Student: The target is 7,8-dihydroneopterin aldolase from Bacteria candidate phyla, with this sequence: MGHVPARPKTALPASGRLPQEPGREAVTADRLRLDDVRFYGHHGVSTAEQTVGVWFSVDVELTVDLTSAAVSDDLACAVDYGQVARRIVEIGTQGRVNLIERLAGQIAQALLREFPAEEVRIRVRKLTPPLQGLVGTPSVELTRRR

The starting minibinder is: GEDLEEIEELYDDGMEFLDEIEEEIDEAEEDEGKVDPERLKRRVIRKFKRLQRGQLYVTDRLRRFGRGGYRHYRRFKLRESRLLYRLDELLE

Predicted structure:
Amino acid sequence: MGHVPARPKTALPASGRLPQEPGREAVTADRLRLDDVRFYGHHGVSTAEQTVGVWFSVDVELTVDLTSAAVSDDLACAVDYGQVARRIVEIGTQGRVNLIERLAGQIAQALLREFPAEEVRIRVRKLTPPLQGLVGTPSVELTRRR
Amino acid sequence: GEDLEEIEELYDDGMEFLDEIEEEIDEAEEDEGKVDPERLKRRVIRKFKRLQRGQLYVTDRLRRFGRGGYRHYRRFKLRESRLLYRLDELLE
Repeated sequence: MGHVPARPKTALPASGRLPQEPGREAVTADRLRLDDVRFYGHHGVSTAEQTVGVWFSVDVELTVDLTSAAVSDDLACAVDYGQVARRIVEIGTQGRVNLIERLAGQIAQALLREFPAEEVRIRVRKLTPPLQGLVGTPSVELTRRR
Repeated sequence: GEDLEEIEELYDDGMEFLDEIEEEIDEAEEDEGKVDPERLKRRVIRKFKRLQRGQLYVTDRLRRFGRGGYRHYRRFKLRESRLLYRLDELLE
């Protein structure tokens, strides 16, 4: 459902080719981004976080070839970012983990599995942490590839 | 262009709610000899849940209003984090 076939292999260029196998083209820089997807969850090691809950914010960047959608204007050729957002919120509001690193990893792996992205870059921010009289927004950023 | 009076009112309302939470925490921390200390803890938890659920509107507005709004935002968040830490100690 969310898989996009790999690019067709291509014949030789002149010089300055990537050090990869013949026929491999340059990696696309196309990306789909969702910024500041928010959900209320109970992740954390502190009893207060687990009981009261906190707001989280997720930014994601999916590396995915957008050429077909950009040319055709056909929703069937696009990654449905509404569904991406829904999955982020579903994972973020179901269950409980201790670390935002774990939460970020879970979300990234689900997005790679369910959408045709070569790479997912994710940032998870905890917006209301119990930081002993400190102001801060702890966050993690990680990248996962197929 | 934000309304300065509205920003100040949002800040004052938020700080007043934190005052209420702090009073509840103070009472719960002194709870040896109280009839029902778990009731006091439940009241504090309920108020924090209301704060947490509703605060994004306030804090987003304060954060974006300029230097004065950002200063209010930081004061609010600093105080909130201190109260959350005290809550964590109370529940431990």

Tutor: All structures and outcomes here are computed predictions of the interface, and none has been checked by experiment.

Student: The first trial swaps R to I at position 82 of the binder. What happens?

Tutor: Predicted affinity stays about level, so the starting design remains the baseline. Arginine and isoleucine alike only graze the target's G133 from helix 3, so there is probably little to gain or lose.

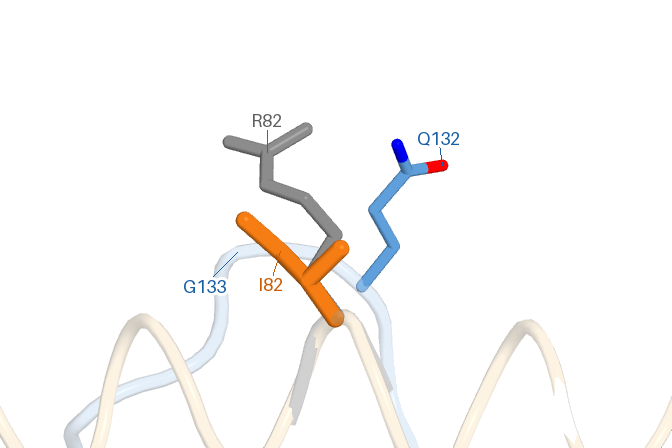
R to I at position 82 near target Q132 and G133, with the old side chain gray, the new one orange and target residues blue. Here and below, any dashes link polar atoms that lie close in one sampled model; the discussion ignores those that don't recur across predictions.

Student: What about L to Y at position 56?

Tutor: Predicted affinity falls sharply, and leucine stays. On helix 2, L56 rests against the target's strand residues R38 and W55. With tyrosine, the binder cannot be placed reliably, perhaps because the larger ring does not fit there.

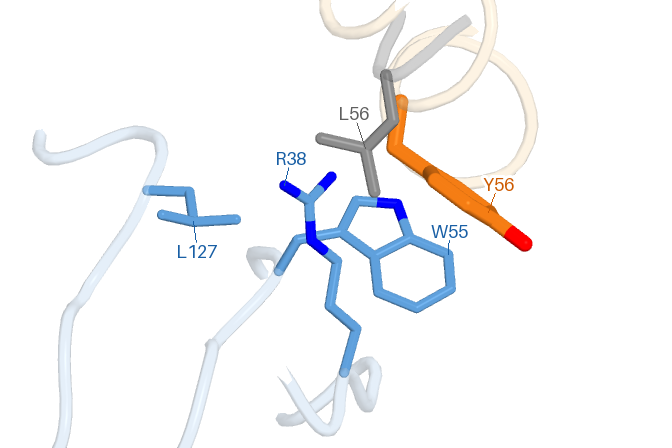
L to Y at position 56, with target R38, W55 and L127.

Student: And E to S at position 80?

Tutor: Predicted affinity rises sharply, making this the baseline. E80 on helix 3 only brushes the target's T128, and serine has no lasting contact. Elsewhere, the binder's Q52 trades packing against T128 for a hydrogen bond to its backbone. The backbone of binder R53 bonds to target W55, and binder L56 reaches target L127. Removing a charged side chain may let that loop settle closer.

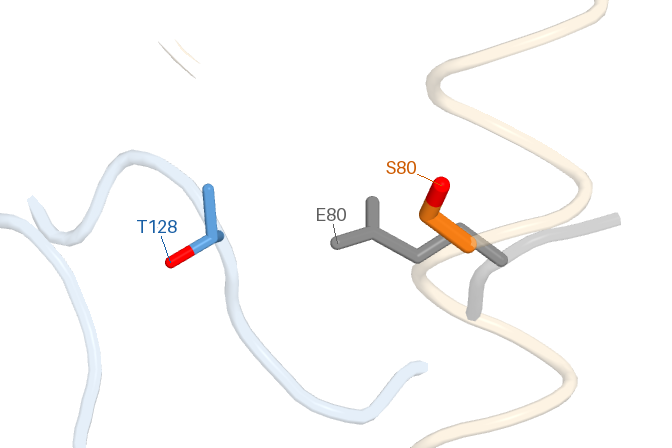
E to S at position 80, with target T128.

Student: With S80 in place, how about Q to V at position 52, L to Q at position 91 and E to T at position 92?

Tutor: Predicted affinity falls steeply, and none is kept. In the baseline, binder Q52 on helix 2 lies against target Y40 and hydrogen bonds with G53, W55 and T128. Binder L91 touches target T47, while E92 has no stable partner. The variant has no dependable bound arrangement. Losing the glutamine is a plausible cause, but the swaps cannot be separated.

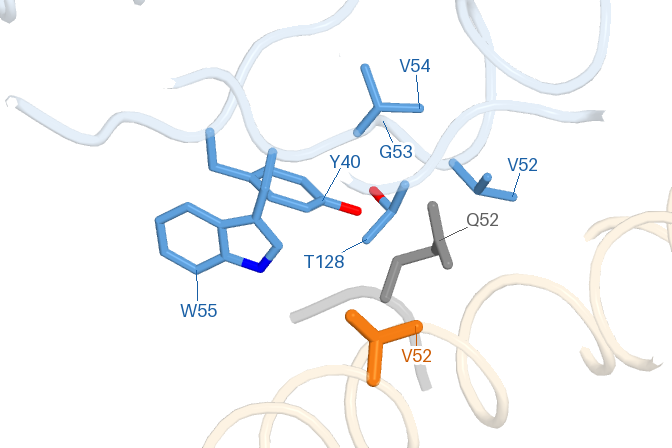
Q to V at position 52, laid onto the earlier design's pose, with target Y40, G53, W55 and T128.

Student: What of Q to T at position 52, L to I at position 56 and Y to I at position 85?

Tutor: There is a large fall in predicted affinity, so the baseline stands. Threonine still meets target Y40 and T128 but lacks glutamine's hydrogen bonds to G53 and T128. Binder I56 loses target R38, whereas I85 keeps tyrosine's contacts with target P130, L131 and Q132. Binder S81 also lets go of target L131. The lost bonds may matter, though no single swap can be blamed.

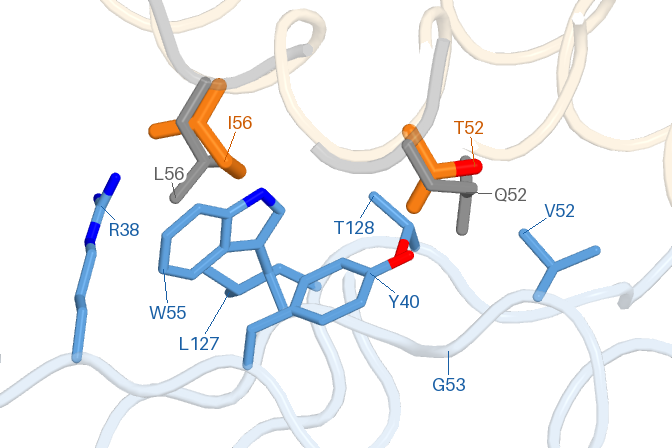
Q to T at position 52 and L to I at position 56, with target R38, Y40, G53, W55 and T128.

Student: How does G to A at position 69 fare?

Tutor: Predicted affinity hardly moves, and the swap is dropped. Alanine generally suits a helix better than glycine, but neither engages the target from this spot in helix 3. Binder K77 loses its hydrogen bond to target T137 at no evident cost.

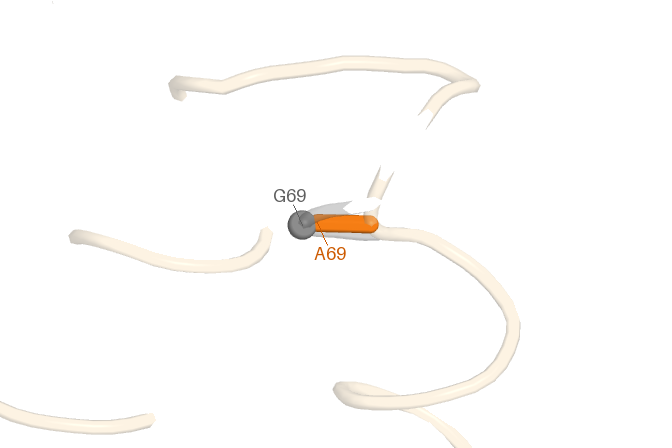
G to A at position 69, with no target residue close enough to draw.

Student: And K to R at position 47?

Tutor: Predicted affinity is essentially unchanged, as is the baseline. This helix 2 position stays positive and off the interface. Binder Y73, R74 and K77 gain contacts with target V135, while contacts with target T137 and L131 disappear, possibly an even trade.

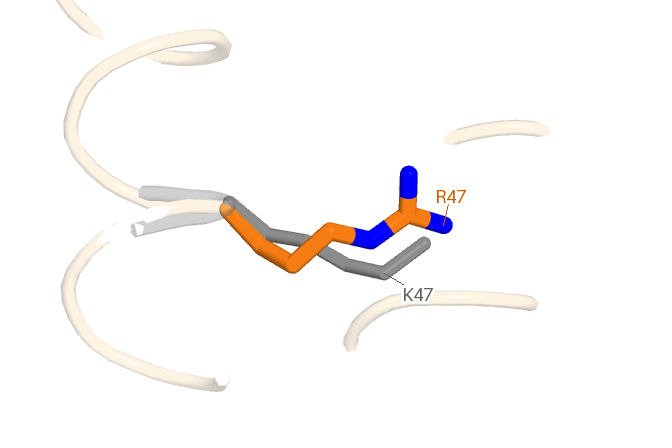
K to R at position 47, with no target residue in drawing range.

Student: What does S to N at position 81 do?

Tutor: It leaves predicted affinity about the same, so serine remains. From helix 3, serine hydrogen bonds to the backbone of target P129. Asparagine instead leans on P129 and bonds to the backbone of target L134, preserving the contacts with L131. Either small polar residue seems to suit this loop.

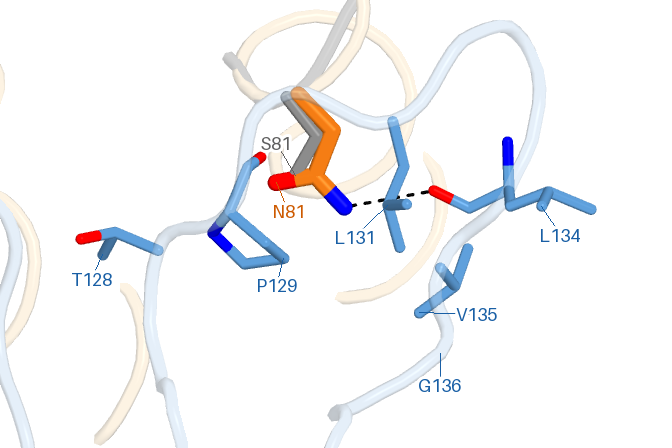
S to N at position 81, with target P129, L131 and L134.

Student: What about E to H at position 92?

Tutor: Predicted affinity holds steady, and the baseline keeps glutamate. Neither residue makes a persistent target contact from the binder's C-terminal end.

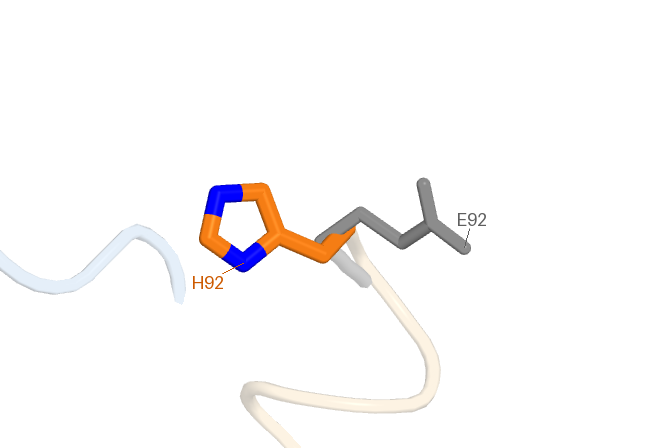
E to H at position 92, with no target residue near enough to show.

Student: And Y to F at position 85?

Tutor: No real change in predicted affinity follows, so tyrosine stays. Both rings lie against the target's P130, L131 and Q132, which suggests that the hydroxyl adds little at this helix 3 position.

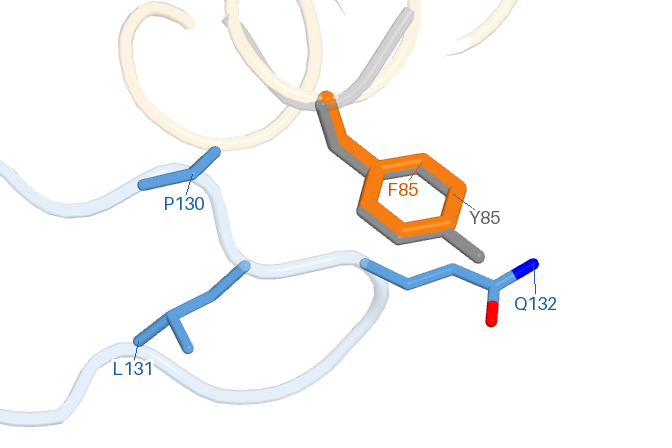
Y to F at position 85, with target P130, L131 and Q132.

Student: What comes of G to S at position 1, A to V at position 28 and L to Q at position 40?

Tutor: Predicted affinity rises, and all three join the baseline. They sit at the N terminus, in helix 1 and in helix 2, without steady target contacts before or after. Elsewhere, binder F48 gains target A48 and P130, and binder I45 moves from target T51 to V52. Binder Q52 loses its backbone bond to target W55, and binder R53 leaves target Y40. The contacts do not reveal how the swaps cause this, or which one matters.

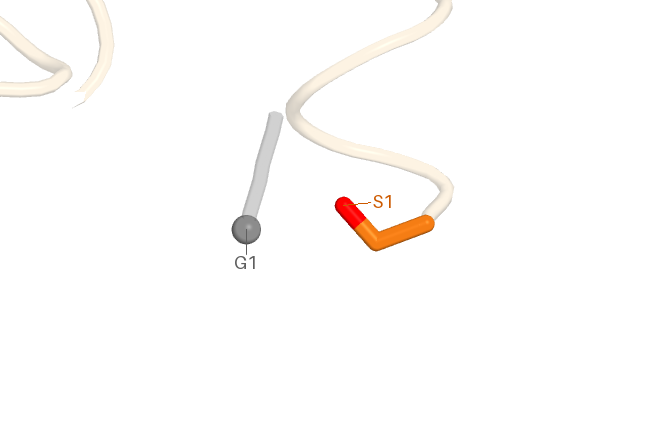
G to S at position 1, with the old binder laid onto the new pose and no target residue close enough to draw.

Student: On that baseline, what does Q to V at position 52 do alone?

Tutor: Predicted affinity falls, so glutamine is retained. Here Q52 hydrogen bonds to target Y40 and T128 and to the backbones of G53 and T128. Valine nestles against target Y40, V52 and T128, and its backbone bonds to W55, but its side chain cannot hydrogen bond. Binder F48 also loses target A48 and P130. Nonpolar contact seems a poor substitute for the amide's bonds.

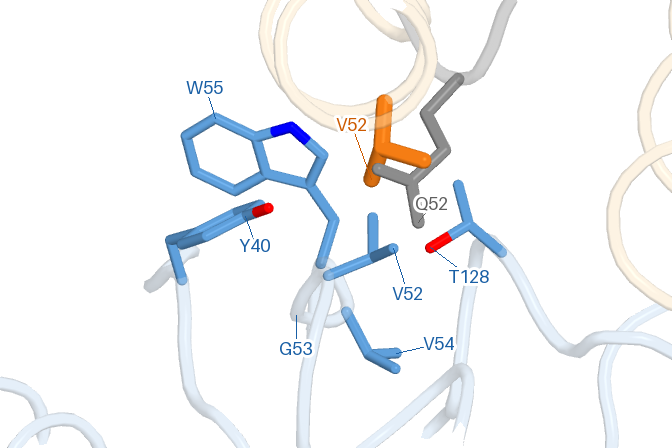
Q to V at position 52, with target Y40, V52, G53, W55 and T128.

Student: How about E to Q at position 8?

Tutor: Predicted affinity is much as before, and the swap is not adopted. It removes a charge from helix 1, where neither side chain engages the target.

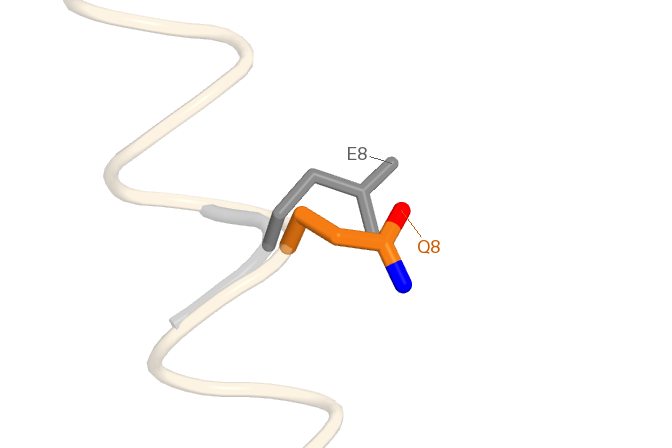
E to Q at position 8, with no target residue in drawing range.

Student: And F to W at position 48?

Tutor: Predicted affinity falls a long way, so phenylalanine stays. From helix 2, F48 fits against target A48, V52 and P130. Tryptophan keeps these, adds V54 and hydrogen bonds to the backbone of G53. However, binder Q52 loses its bonds to target G53 and Y40. The bigger ring may win its contacts at the expense of more valuable ones.

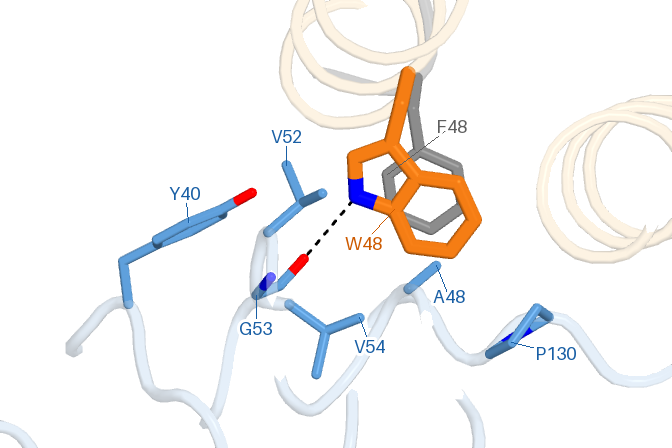
F to W at position 48, with target Y40, A48, V52, G53, V54 and P130.

Student: What happens with Q to A at position 55, L to T at position 84 and Y to F at position 85?

Tutor: Together they make predicted affinity fall sharply, and the baseline is unchanged. Binder Q55 skims target L127 and T128, which alanine does not. T84 touches target P130 as leucine does, while F85 keeps target Q132 but loses P130. Phenylalanine alone is neutral on the earlier baseline, so the other swaps or the combination are more suspect. Threonine may offer the proline too little nonpolar surface.

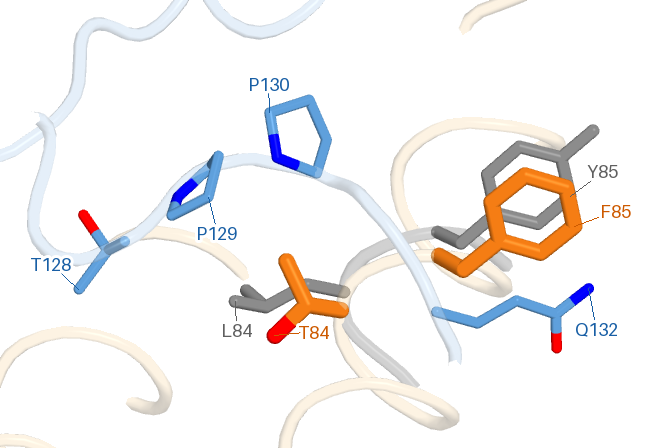
L to T at position 84 and Y to F at position 85, with target T128, P129, P130 and Q132.

Student: What about I to V at position 25?

Tutor: Predicted affinity stays level, and isoleucine remains. This helix 1 site is off the interface with either residue. Binder R63 comes near the similarly charged target R125, with no apparent penalty.

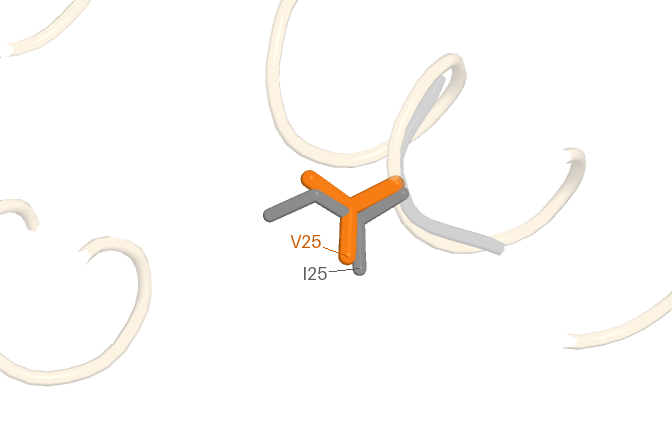
I to V at position 25, with no target residue near enough to show.

Student: And S to M at position 81?

Tutor: Predicted affinity falls, so serine is kept. In this baseline it hydrogen bonds to the backbone of target L134. Methionine gives up that bond and presses against P129 and L131. Since asparagine is tolerated earlier, the loop appears to prefer a compact polar partner.

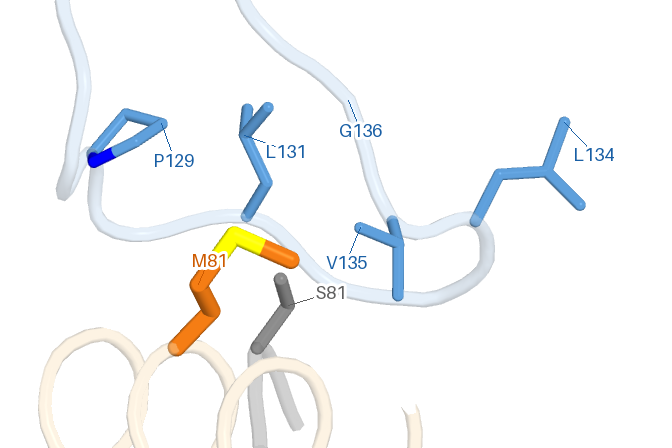
S to M at position 81, with target P129, L131 and L134.

Student: How do F to T at position 48, K to W at position 49 and Q to L at position 52 fare?

Tutor: Predicted affinity falls heavily, and all are discarded. Threonine retains target V52 but loses A48 and P130, while tryptophan meets target V52 just as lysine does. Leucine touches only target T128, with none of glutamine's hydrogen bonds. The losses at binder positions 48 and 52 are likely contributors, though this trial isolates neither.

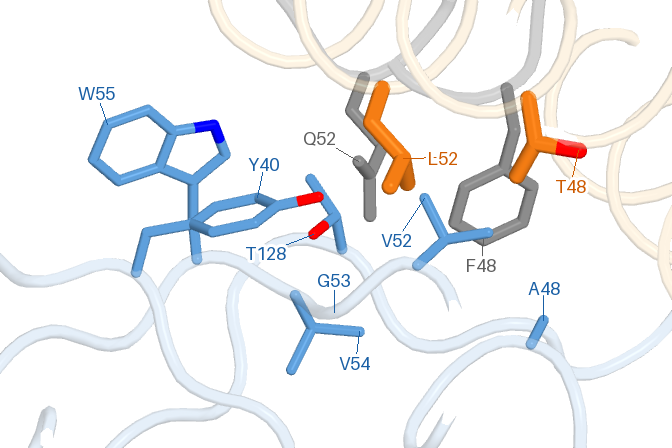
Q to L at position 52 and F to T at position 48, with target Y40, A48, V52, G53 and T128.

Student: Which design is best overall?

Tutor: It combines E to S at position 80 with G to S at position 1, A to V at position 28 and L to Q at position 40. Its predicted affinity is far above the start's, and its interface is modelled with confidence. Its sequence is: SEDLEEIEELYDDGMEFLDEIEEEIDEVEEDEGKVDPERQKRRVIRKFKRLQRGQLYVTDRLRRFGRGGYRHYRRFKLRSSRLLYRLDELLE

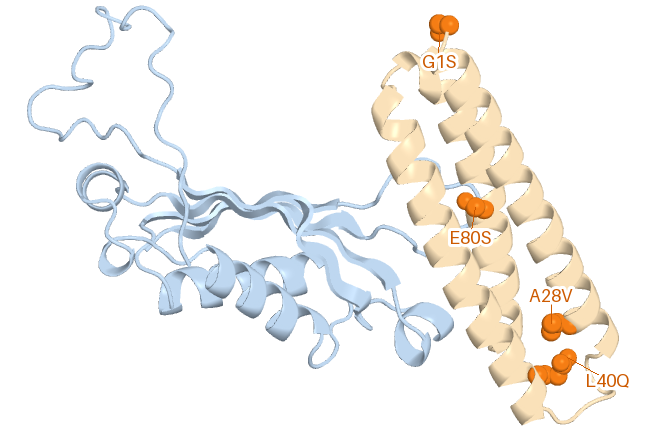
The final complex, with the target pale blue, the binder pale orange and side chains that differ from the start as orange spheres.

Student: So what does this target want from a binder?

Tutor: On binder helix 2, the predictions favor glutamine at 52, hydrogen bonding with target Y40, G53 and T128. Around it they favor nonpolar residues of fitting size: phenylalanine at 48 against target A48, V52 and P130, and leucine at 56 against target W55, L127 and T128.

On helix 3, they favor serine over glutamate at 80 and a small polar residue at 81. Leucine at 84 and an aromatic ring at 85 cover the target's loop around P130. The model also pairs binder D60 with target R38 in a salt bridge, sets binder D88 against target A48, and gathers binder Y73, R74, K77 and L78 around target V135, though no trial tests these.

The predictions argue against larger rings at 48 or 56, methionine at 81, and swaps that sacrifice the hydrogen bonds of Q52. Most swaps outside the interface are neutral, yet every retained one lies at its edge or beyond, so such positions deserve exploring while the central contacts are preserved.